Side-chain swaps in an antibody Fv modelled against an AsnC/Lrp ligand binding domain

The target is a transcription regulator AsnC/Lrp ligand binding domain-containing protein from the TACK group.

Target sequence: MSWLVKACVLIKAVPTKMDNILRYLQGLPQVRKAYFVYGRFDIACFIEAGSPSEVAELTAKINSVEGVRSTETLMEA

Starting Fv, with heavy (HC) and light (LC) chains each numbered sequentially: VH: QVQLQQSGPELVRPGVSVKISCKGSGYNITDSRIHWVKQSHAESLEWIGVINSQVLVTNYNQKFKDKATMTVDISSSTAYLELARLTSEDSAIYYCARQPLEPNRIDYWGQGTLVTVSS VL: DIVMTQTPKFLLVSAGDKVTITCKASQSVFSSVTWYQQKPGQSPKLLIYYASRRFTGVPDRFTGSGYGTDFTFTISTVQAEDLAVYFCQQLYDYPLTFGGGTKVEIK

The predicted pose of the binder on its target:
């Protein structure tokens, strides 16, 4: 049986693009939930996937979205 | 106990619109996404789109972008699919289906709504 | 769009036979494939999700496997009640496309 991989992608975003980025994330097939946050990052995005490779591919897709400055991915053990 | 109950069959003339309902019970609709699927023939399923009931974000199959409109009324736990400017090619069975908080599956389906467009 | 090519389109088998159905994705969908059963006059019913995970209440004779582009669904010993159309669907990227279906008939 494959294990589900859970991750939180923390996103820094251009302020004028934050609503568009959040709406995009909330529609993604692998995203359980996403919220605006305060602090070092602007958005927290919680994903579930079937492998670390799928998480990596999804993180790369998120990084390419207009207005995403940077991401940091926290994997659940 | 999870159930999706769809509205009854529609027989309509070309050019009108129809609105199909999908009432959920046995779960909290804001903890789900609702998918809509068209079945034209026994071996033909097409994904129309999905609406995230918590935040009301929609994603449409481009093929249906100008045909279909998905909405949710959270207070009545009911999702809707509106089909515009119907033609004979829109005659099909339309299903709603639930995706729970877990994003990896679509687990429960409504009974389907038959739409027949006759001249 | 990710194309899901499902084969075969038809199977005529005897009770007790092994049924094998395949879906091939036009690009990697990792493990994000589901399998549904649709009996005559009914709505689709989830059998397998995430390529190999059996949904609640689904009998052990239904199994799935695969990763990437090649996916297999198997009924180990088909029973009369398994007469249905079977569909794969990828849940990796929009639009969430279905295979063309496999009609399974029992002699």
């Amino acid at each position: 049986m494959s294990w589900l991989v859970k991750a939180c992608v923390l996103i820094k975003a251009v302020p004028t693009k934050m609503d568009n980025i959040l709406r995009y994330l909330q529609g993604l097939p692998q995203v359980r939930k996403a919220y605006f946050v305060y602090g070092r990052f602007d958005i927290a995005c919680f994903i579930e996937a079937g492998s670390p490779s799928e998480v990596a591919e999804l993180t790369a897709k998120i990084n390419s979205v207009e207005g995403v400055r940077s991401t940091e991915t926290l994997m659940e053990a | 106990q999870v159930q999706l109950q769809q509205s009854g069959p529609e027989l309509v003339r070309p050019g009108v619109s129809v609105k199909i309902s999908c009432k959920g019970s046995g779960y909290n609709i804001t903890d789900s996404r609702i998918h809509w699927v068209k079945q034209s023939h026994a071996e033909s399923l097409e994904w129309i789109g999905v609406i995230n009931s918590q935040v009301l974000v929609t994603n449409y199959n481009q093929k249906f972008k100008d045909k279909a409109t998905m909405t949710v009324d959270i207070s009545s736990s009911t999702a809707y699919l509106e089909l515009a400017r119907l033609t004979s090619e829109d005659s099909a069975i339309y299903y709603c289906a639930r995706q729970p908080l877990e994003p990896n599956r679509i687990d429960y389906w409504g009974q389907g709504t038959l739409v027949t467009v006759s001249s | 769009d990710i194309v899901m090519t499902q084969t075969p389109k038809f199977l005529l088998v005897s009770a007790g036979d092994k049924v094998t159905i395949t879906c091939k994705a036009s690009q990697s969908v990792f493990s994000s494939v589901t399998w549904y059963q649709q009996k005559p006059g009914q709505s689709p019913k989830l059998l397998i999700y995430y390529a190999s995970r059996r949904f609640t209440g689904v009998p052990d004779r239904f199994t799935g496997s695969g990763y990437g582009t090649d996916f297999t669904f198997t009924i180990s010993t088909v029973q009369a009640e398994d007469l249905a159309v079977y569909f794969c669907q990828q849940l990796y990227d929009y639009p969430l496309t279905f295979g063309g279906g496999t009609k399974v008939e029992i002699k």

All structures and binding outcomes described here are computed predictions, and none comes from an assay.

The first design swaps HC Gln99→His in CDR-H3, where the glutamine only grazes target Pro29. The swap is computed to be favorable, and this design becomes the baseline. The histidine also grazes Pro29, but its neighbors shift. HC Arg33 trades hydrogen bonds to the backbone of target Gln26 and Val31 for one to that of Pro29, while HC Glu102 gains a salt bridge with target Lys6 and packs against target Arg32. HC Pro103 leaves target Gln30. The benefit may therefore be indirect.

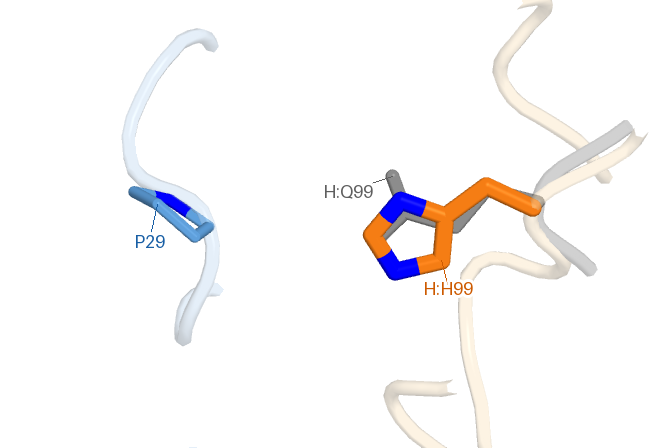
HC Gln99→His beside target Pro29, with the old side chain gray, the new one orange and target residues blue. Here and below, any dashes link polar atoms that lie close in one sampled model; the description keeps to bonds found in a majority of the models.

HC Pro103→Ile replaces a CDR-H3 proline that now lightly touches target Glu48. The result is computed to be favorable, and Ile103 joins His99 in the baseline. The isoleucine only brushes target Leu4 and Glu48, but HC Arg33 adds backbone hydrogen bonds to target Leu28 and Val31 and packs on Pro29. HC Glu102 gives up its Lys6 bridge and Arg32 packing, yet escapes the like charge of Glu48. Removing proline's constraint may let the loop settle better.

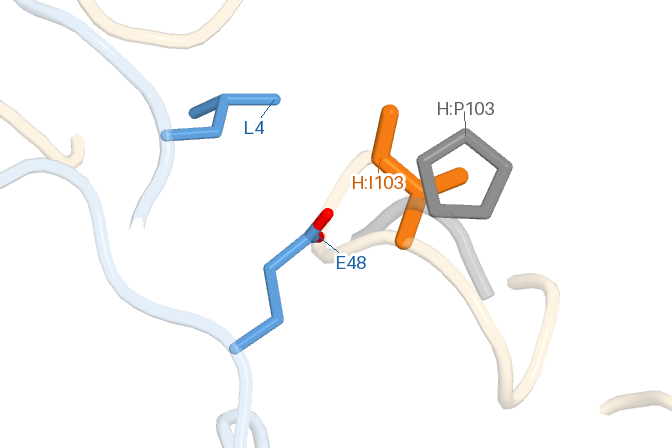
HC Pro103→Ile with target Leu4 and Glu48.

In CDR-H2, HC Ser53→Ala alters a residue with no persistent target contact. The swap is computed to be neutral and is not adopted. Alanine makes no lasting contact either, so the hydroxyl appears dispensable.

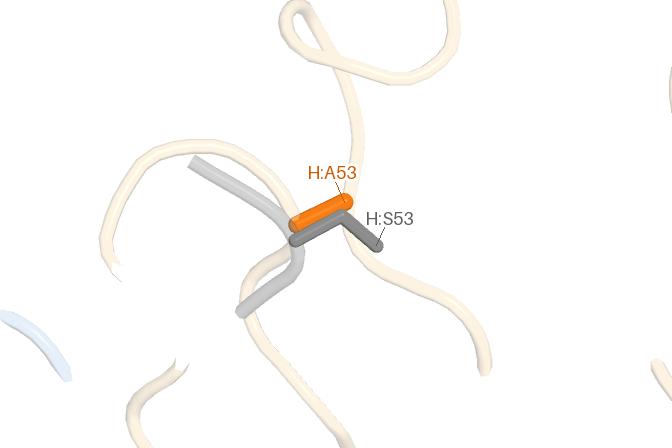
HC Ser53→Ala, with no target residue near enough to draw.

HC Asn104→His changes a CDR-H3 residue that rests against target Pro29. Little difference is computed, and the baseline stands. Histidine keeps the packing, hydrogen bonds to the Pro29 backbone and reaches target Glu48 through its own backbone, while HC Glu102 packs on target Arg32. However, HC Arg33 and His99 lose their contacts with Pro29, so gains and losses may cancel.

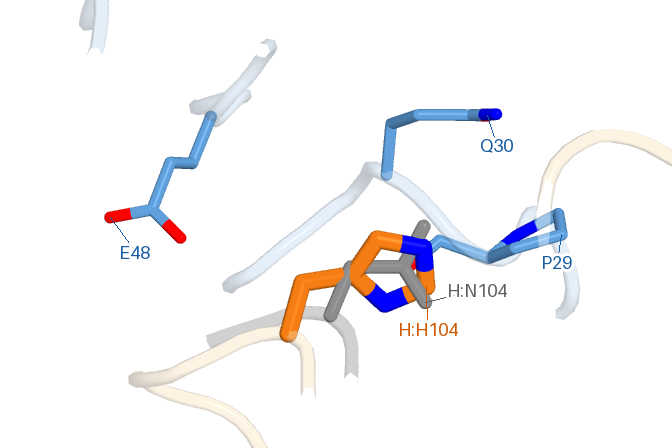
HC Asn104→His with target Pro29, Gln30 and Glu48.

One design combines HC Leu101→Val, LC Ser52→Ile and LC Tyr92→Ser. The leucine skims target Val31 and Arg32, and the serine skims target Met1. The tyrosine, in CDR-L3, packs on target Glu54 and hydrogen bonds to target Gln30 through its backbone. The combination is computed to be unfavorable and is dropped. Val101 and Ile52 remain marginal contacts, and Ser92 keeps the backbone bond but loses the Glu54 packing. HC Ile103 packs on target Glu48, while HC Arg33 loses its Pro29 hydrogen bond. The missing ring is a plausible cost, though no swap can be singled out.

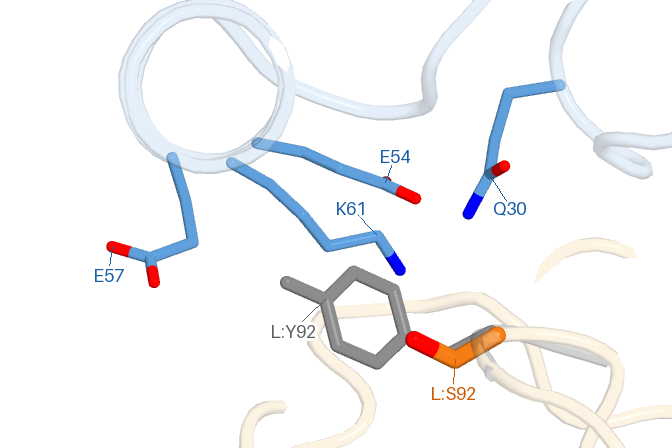
LC Tyr92→Ser with target Gln30, Glu54, Glu57 and Lys61.

HC Leu101→Ile is a lone swap of the CDR-H3 leucine at the edge of target Val31 and Arg32. Although conservative, it is computed to be unfavorable, and leucine stays. Isoleucine packs more closely on Arg32, but HC Arg33 loses target Pro29 and HC Val57 loses target Arg23. The loop may be sensitive to side-chain shape here, with a local gain disturbing contacts farther away.

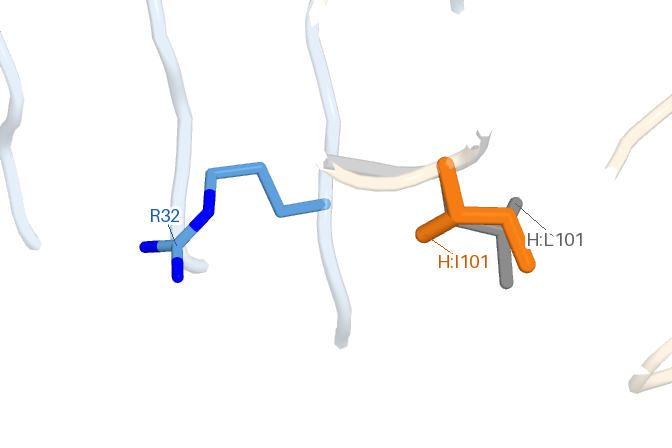
HC Leu101→Ile beside target Arg32.

LC Ser52→Leu enlarges the CDR-L2 residue that just reaches target Met1. It is computed to be neutral, leaving the baseline unchanged. Leucine merely brushes target Ser2, and the target's N-terminus seems to offer it little surface to bury.

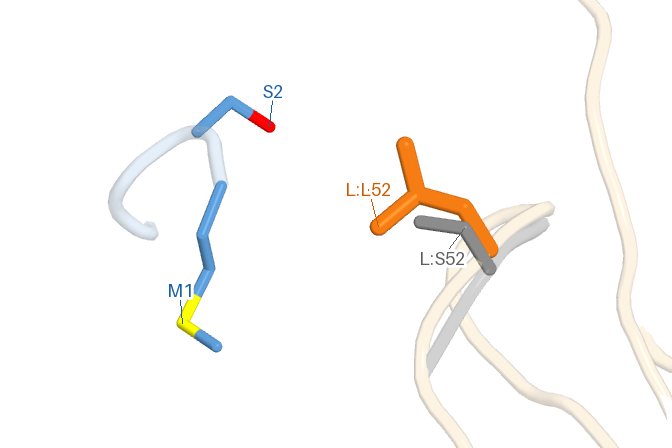
LC Ser52→Leu with target Met1 and Ser2.

LC Tyr50→Leu, Ser52→Met and Tyr92→His are made together. The CDR-L2 tyrosine lies across target Leu4, Ala49 and Gly50, the serine grazes target Met1, and Tyr92 contacts target Gln30 and Glu54. This design is computed to be strongly unfavorable and is set aside. His92 adds hydrogen bonds to Gln30, Glu54 and target Glu57, but Leu50 and Met52 only skim the target's N-terminal residues, and LC Arg53 loses its bond to the target Ser2 backbone. The new polar contacts may not make up for the lost Tyr50 packing, although the effects are not separated.

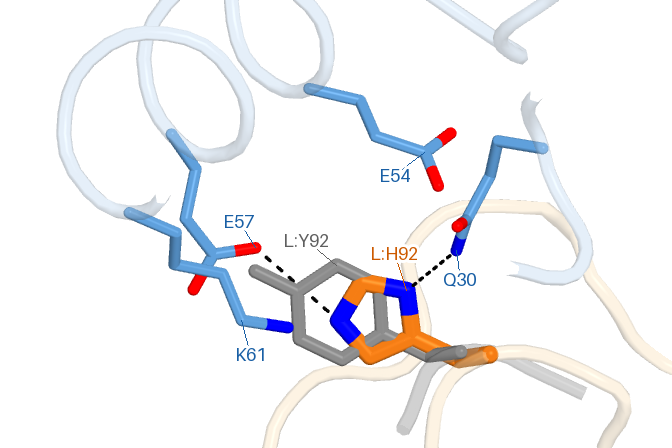
LC Tyr92→His with target Gln30, Glu54, Glu57 and Lys61.

In CDR-L1, LC Ser31→Ile replaces a serine in slight contact with target Gly50. The computed outcome is essentially unchanged, so serine is retained. Isoleucine packs on Gly50, but LC Tyr50 loses that same contact and LC Ser32 loses its hydrogen bond to target Glu54. The added bulk appears to redistribute contact without improving it.

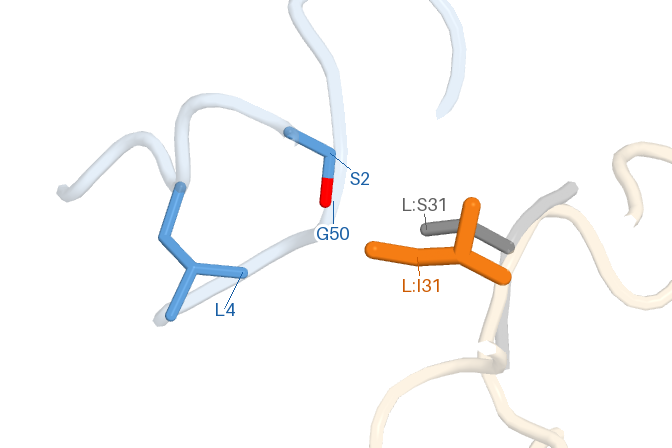
LC Ser31→Ile with target Ser2, Leu4 and Gly50.

HC Leu101→Asn accompanies LC Ser31→Lys and LC Tyr50→Gly. The leucine lightly touches target Val31 and Arg32, the serine grazes target Gly50, and the tyrosine covers target Leu4, Ala49 and Gly50. Together the swaps are computed to be strongly unfavorable, and none is kept. Asn101 stays peripheral and Lys31 packs on the target glycine, but LC Gly50 has no lasting contact. HC Arg33 also loses its packing on target Pro29, and HC Asn52 its bond to target Gln26. Deleting the ring probably contributes, though the other swaps may too.

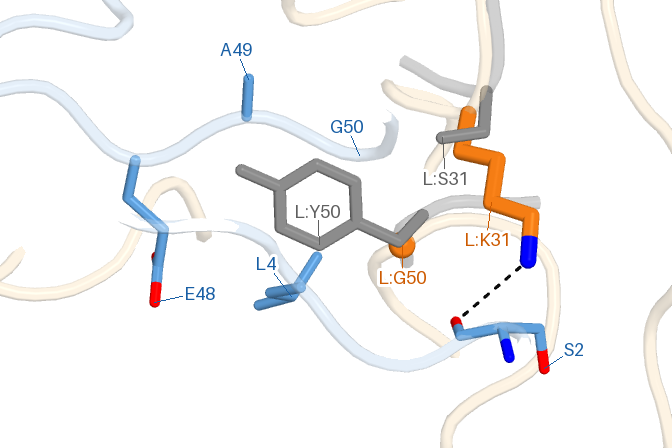
LC Ser31→Lys and Tyr50→Gly with target Ser2, Leu4, Glu48, Ala49 and Gly50.

HC Asn104→Met puts a longer, nonpolar side chain in place of the asparagine against target Pro29. A strongly unfavorable result is computed, and the baseline holds. Methionine packs on target Pro29 and Gln30, and its backbone bonds to target Glu48, while HC Arg33 loses Pro29 and HC Val57 loses target Arg23. Since histidine is tolerated, this site beside the target backbone may need a side chain capable of good hydrogen bonding.

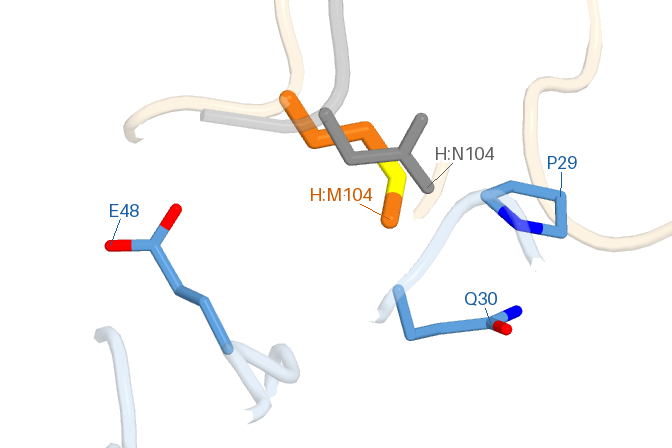
HC Asn104→Met with target Pro29, Gln30 and Glu48.

LC Tyr50→Ile changes only the ring that spans target Leu4, Ala49 and Gly50. It is computed to be strongly unfavorable and is not carried forward. Isoleucine retains just the Leu4 packing. Hydrophobicity alone seems insufficient, probably because a broad, flat ring can cover the small alanine and glycine in a way that a branched chain cannot.

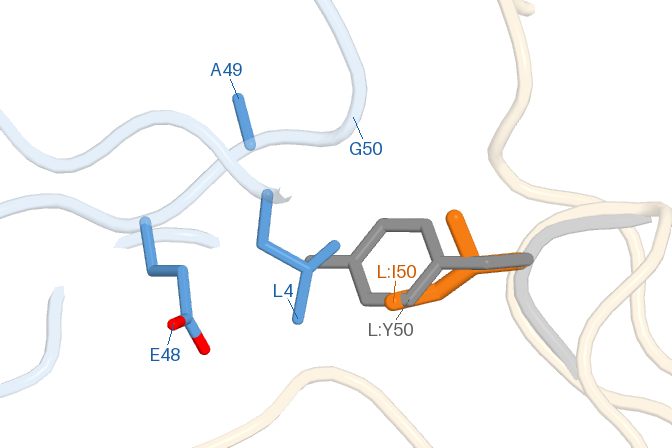
LC Tyr50→Ile with target Leu4, Glu48, Ala49 and Gly50.

Another design carries HC Asn52→Thr, Leu101→Asp and Glu102→Tyr. The CDR-H2 asparagine hydrogen bonds to the target Gln26 backbone, the leucine skims target Val31 and Arg32, and the glutamate forms a salt bridge with Arg32 in this baseline. The set is computed to be unfavorable and is discarded. All three replacements make only glancing contact, and HC Arg33 loses target Pro29. Asp101 does not take over the salt bridge, suggesting that the charge must be precisely placed, though each swap's share is unknown.

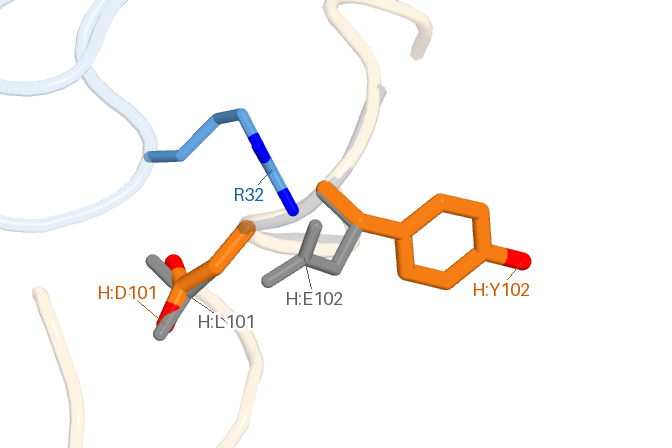
HC Glu102→Tyr and Leu101→Asp beside target Arg32.

HC Ser53→Ala returns alongside LC Ser32→Asp and LC Tyr92→Phe. The HC serine has no stable contact, the CDR-L1 serine hydrogen bonds to target Glu54, and the tyrosine contacts Glu54 and target Gln30. This combination is computed to be favorable, and all three swaps enter the baseline. Asp32 hydrogen bonds to Gln30, despite lying near the like charge of Glu54. Phe92 keeps the backbone bond to Gln30 and packs on both Glu54 and target Glu57, whose methylene groups can support a ring. Ala53 still touches nothing and is neutral alone, so the gain probably comes from one or both LC swaps.

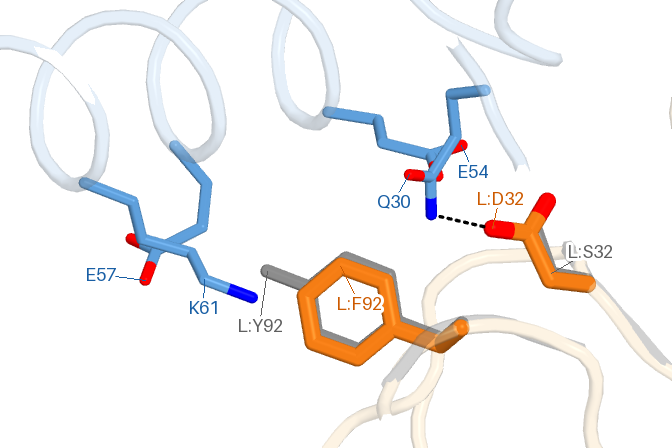
LC Tyr92→Phe and Ser32→Asp with target Gln30, Glu54, Glu57 and Lys61.

HC His99→Gln restores the starting residue where histidine now packs on target Pro29. The reversal is computed to be neutral, and histidine remains. Glutamine hydrogen bonds to the Pro29 backbone, while HC Arg33 moves from Pro29 to the target Gln26 backbone. The two arrangements seem comparable here, so histidine's earlier advantage may depend on the surrounding residues.

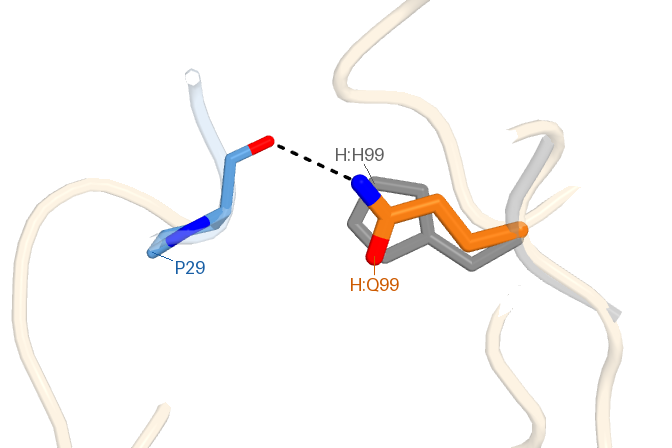
HC His99→Gln beside target Pro29.

HC Arg33→Phe is combined with HC Val57→Asp and Asn59→Ser. The CDR-H1 arginine hydrogen bonds to the backbone of target Leu28, Pro29 and Val31. In CDR-H2, the valine packs on target Arg23 and Gln26, and the asparagine grazes target Gly27. The design is computed to be strongly unfavorable and is abandoned. No reliable binding pose emerges, so new contacts cannot be assigned. Phenylalanine cannot donate arginine's hydrogen bonds, a likely cost, but the other swaps may share responsibility.

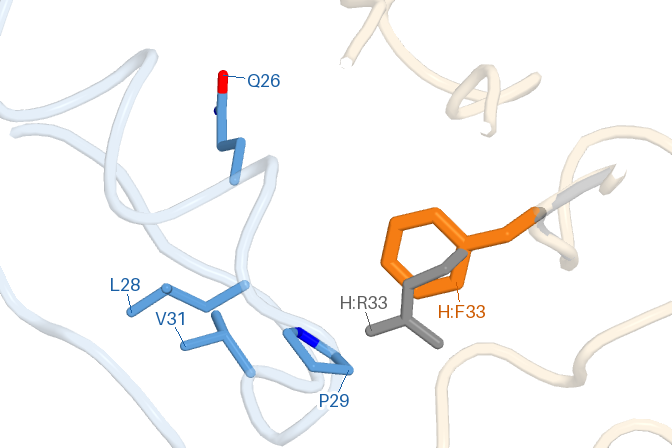
HC Arg33→Phe, superimposed on the baseline pose, with target Gln26, Leu28, Pro29 and Val31.

LC Tyr50→Asn substitutes a small amide for the ring, which now packs on target Leu4 and Gly50. The swap is computed to be unfavorable, and tyrosine is kept. Asparagine packs only on Leu4, as HC Ile103 now does too. Again, the smaller side chain appears unable to cover enough of this patch.

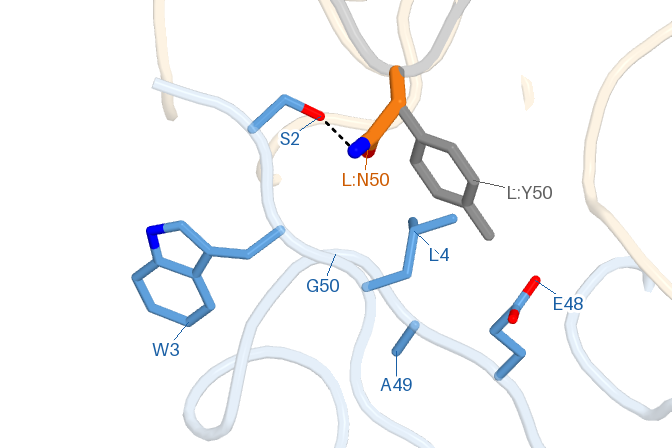
LC Tyr50→Asn with target Ser2, Trp3, Leu4, Glu48, Ala49 and Gly50.

The best design overall carries HC Ser53→Ala, Gln99→His and Pro103→Ile with LC Ser32→Asp and Tyr92→Phe. It is computed to be far more favorable than the start, and its interface is predicted with confidence.

Final sequence: VH: QVQLQQSGPELVRPGVSVKISCKGSGYNITDSRIHWVKQSHAESLEWIGVINAQVLVTNYNQKFKDKATMTVDISSSTAYLELARLTSEDSAIYYCARHPLEINRIDYWGQGTLVTVSS VL: DIVMTQTPKFLLVSAGDKVTITCKASQSVFSDVTWYQQKPGQSPKLLIYYASRRFTGVPDRFTGSGYGTDFTFTISTVQAEDLAVYFCQQLFDYPLTFGGGTKVEIK

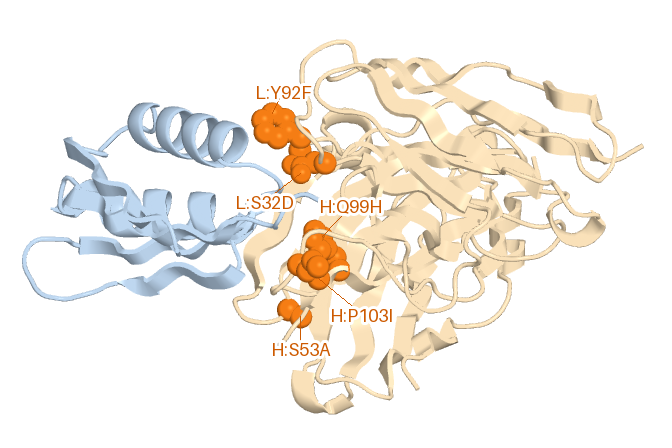
The final complex, with the target pale blue, the binder pale orange and side chains that differ from the start as orange spheres.

The predictions favor a binder that meets the target's Gln26–Val31 stretch with hydrogen bonds and close packing. HC Arg33, HC Asn52 and LC Tyr94 bond to its backbone, and LC Asp32 bonds to Gln30. HC Val55 and Val57 pack at Gln26, while HC His99 and Asn104 flank Pro29. The models prefer leucine at HC 101, isoleucine over proline at HC 103, and a polar residue at HC 104.

Aromatic rings carry much of the remaining interface, with LC Tyr50 over target Leu4 and Gly50, LC Tyr67 at target Ser51, and LC Phe30 and Phe92 against the helix bearing target Glu54 and Glu57. HC Glu102 and LC Asp93 pair with target Arg32 and Lys61, respectively, and LC Arg53 bonds to the target Ser2 backbone. Several of these residues are never varied alone, so their importance is inferred from the modelled contacts.

The predictions argue most clearly against removing the ring at LC 50, or placing methionine at HC 104 or isoleucine at HC 101. Combined swaps also counsel caution in replacing HC Arg33 or Glu102. Extra bulk at LC 31 or LC 52 brings no predicted gain, and a new contact appears useful only when the surrounding ones are not sacrificed for it.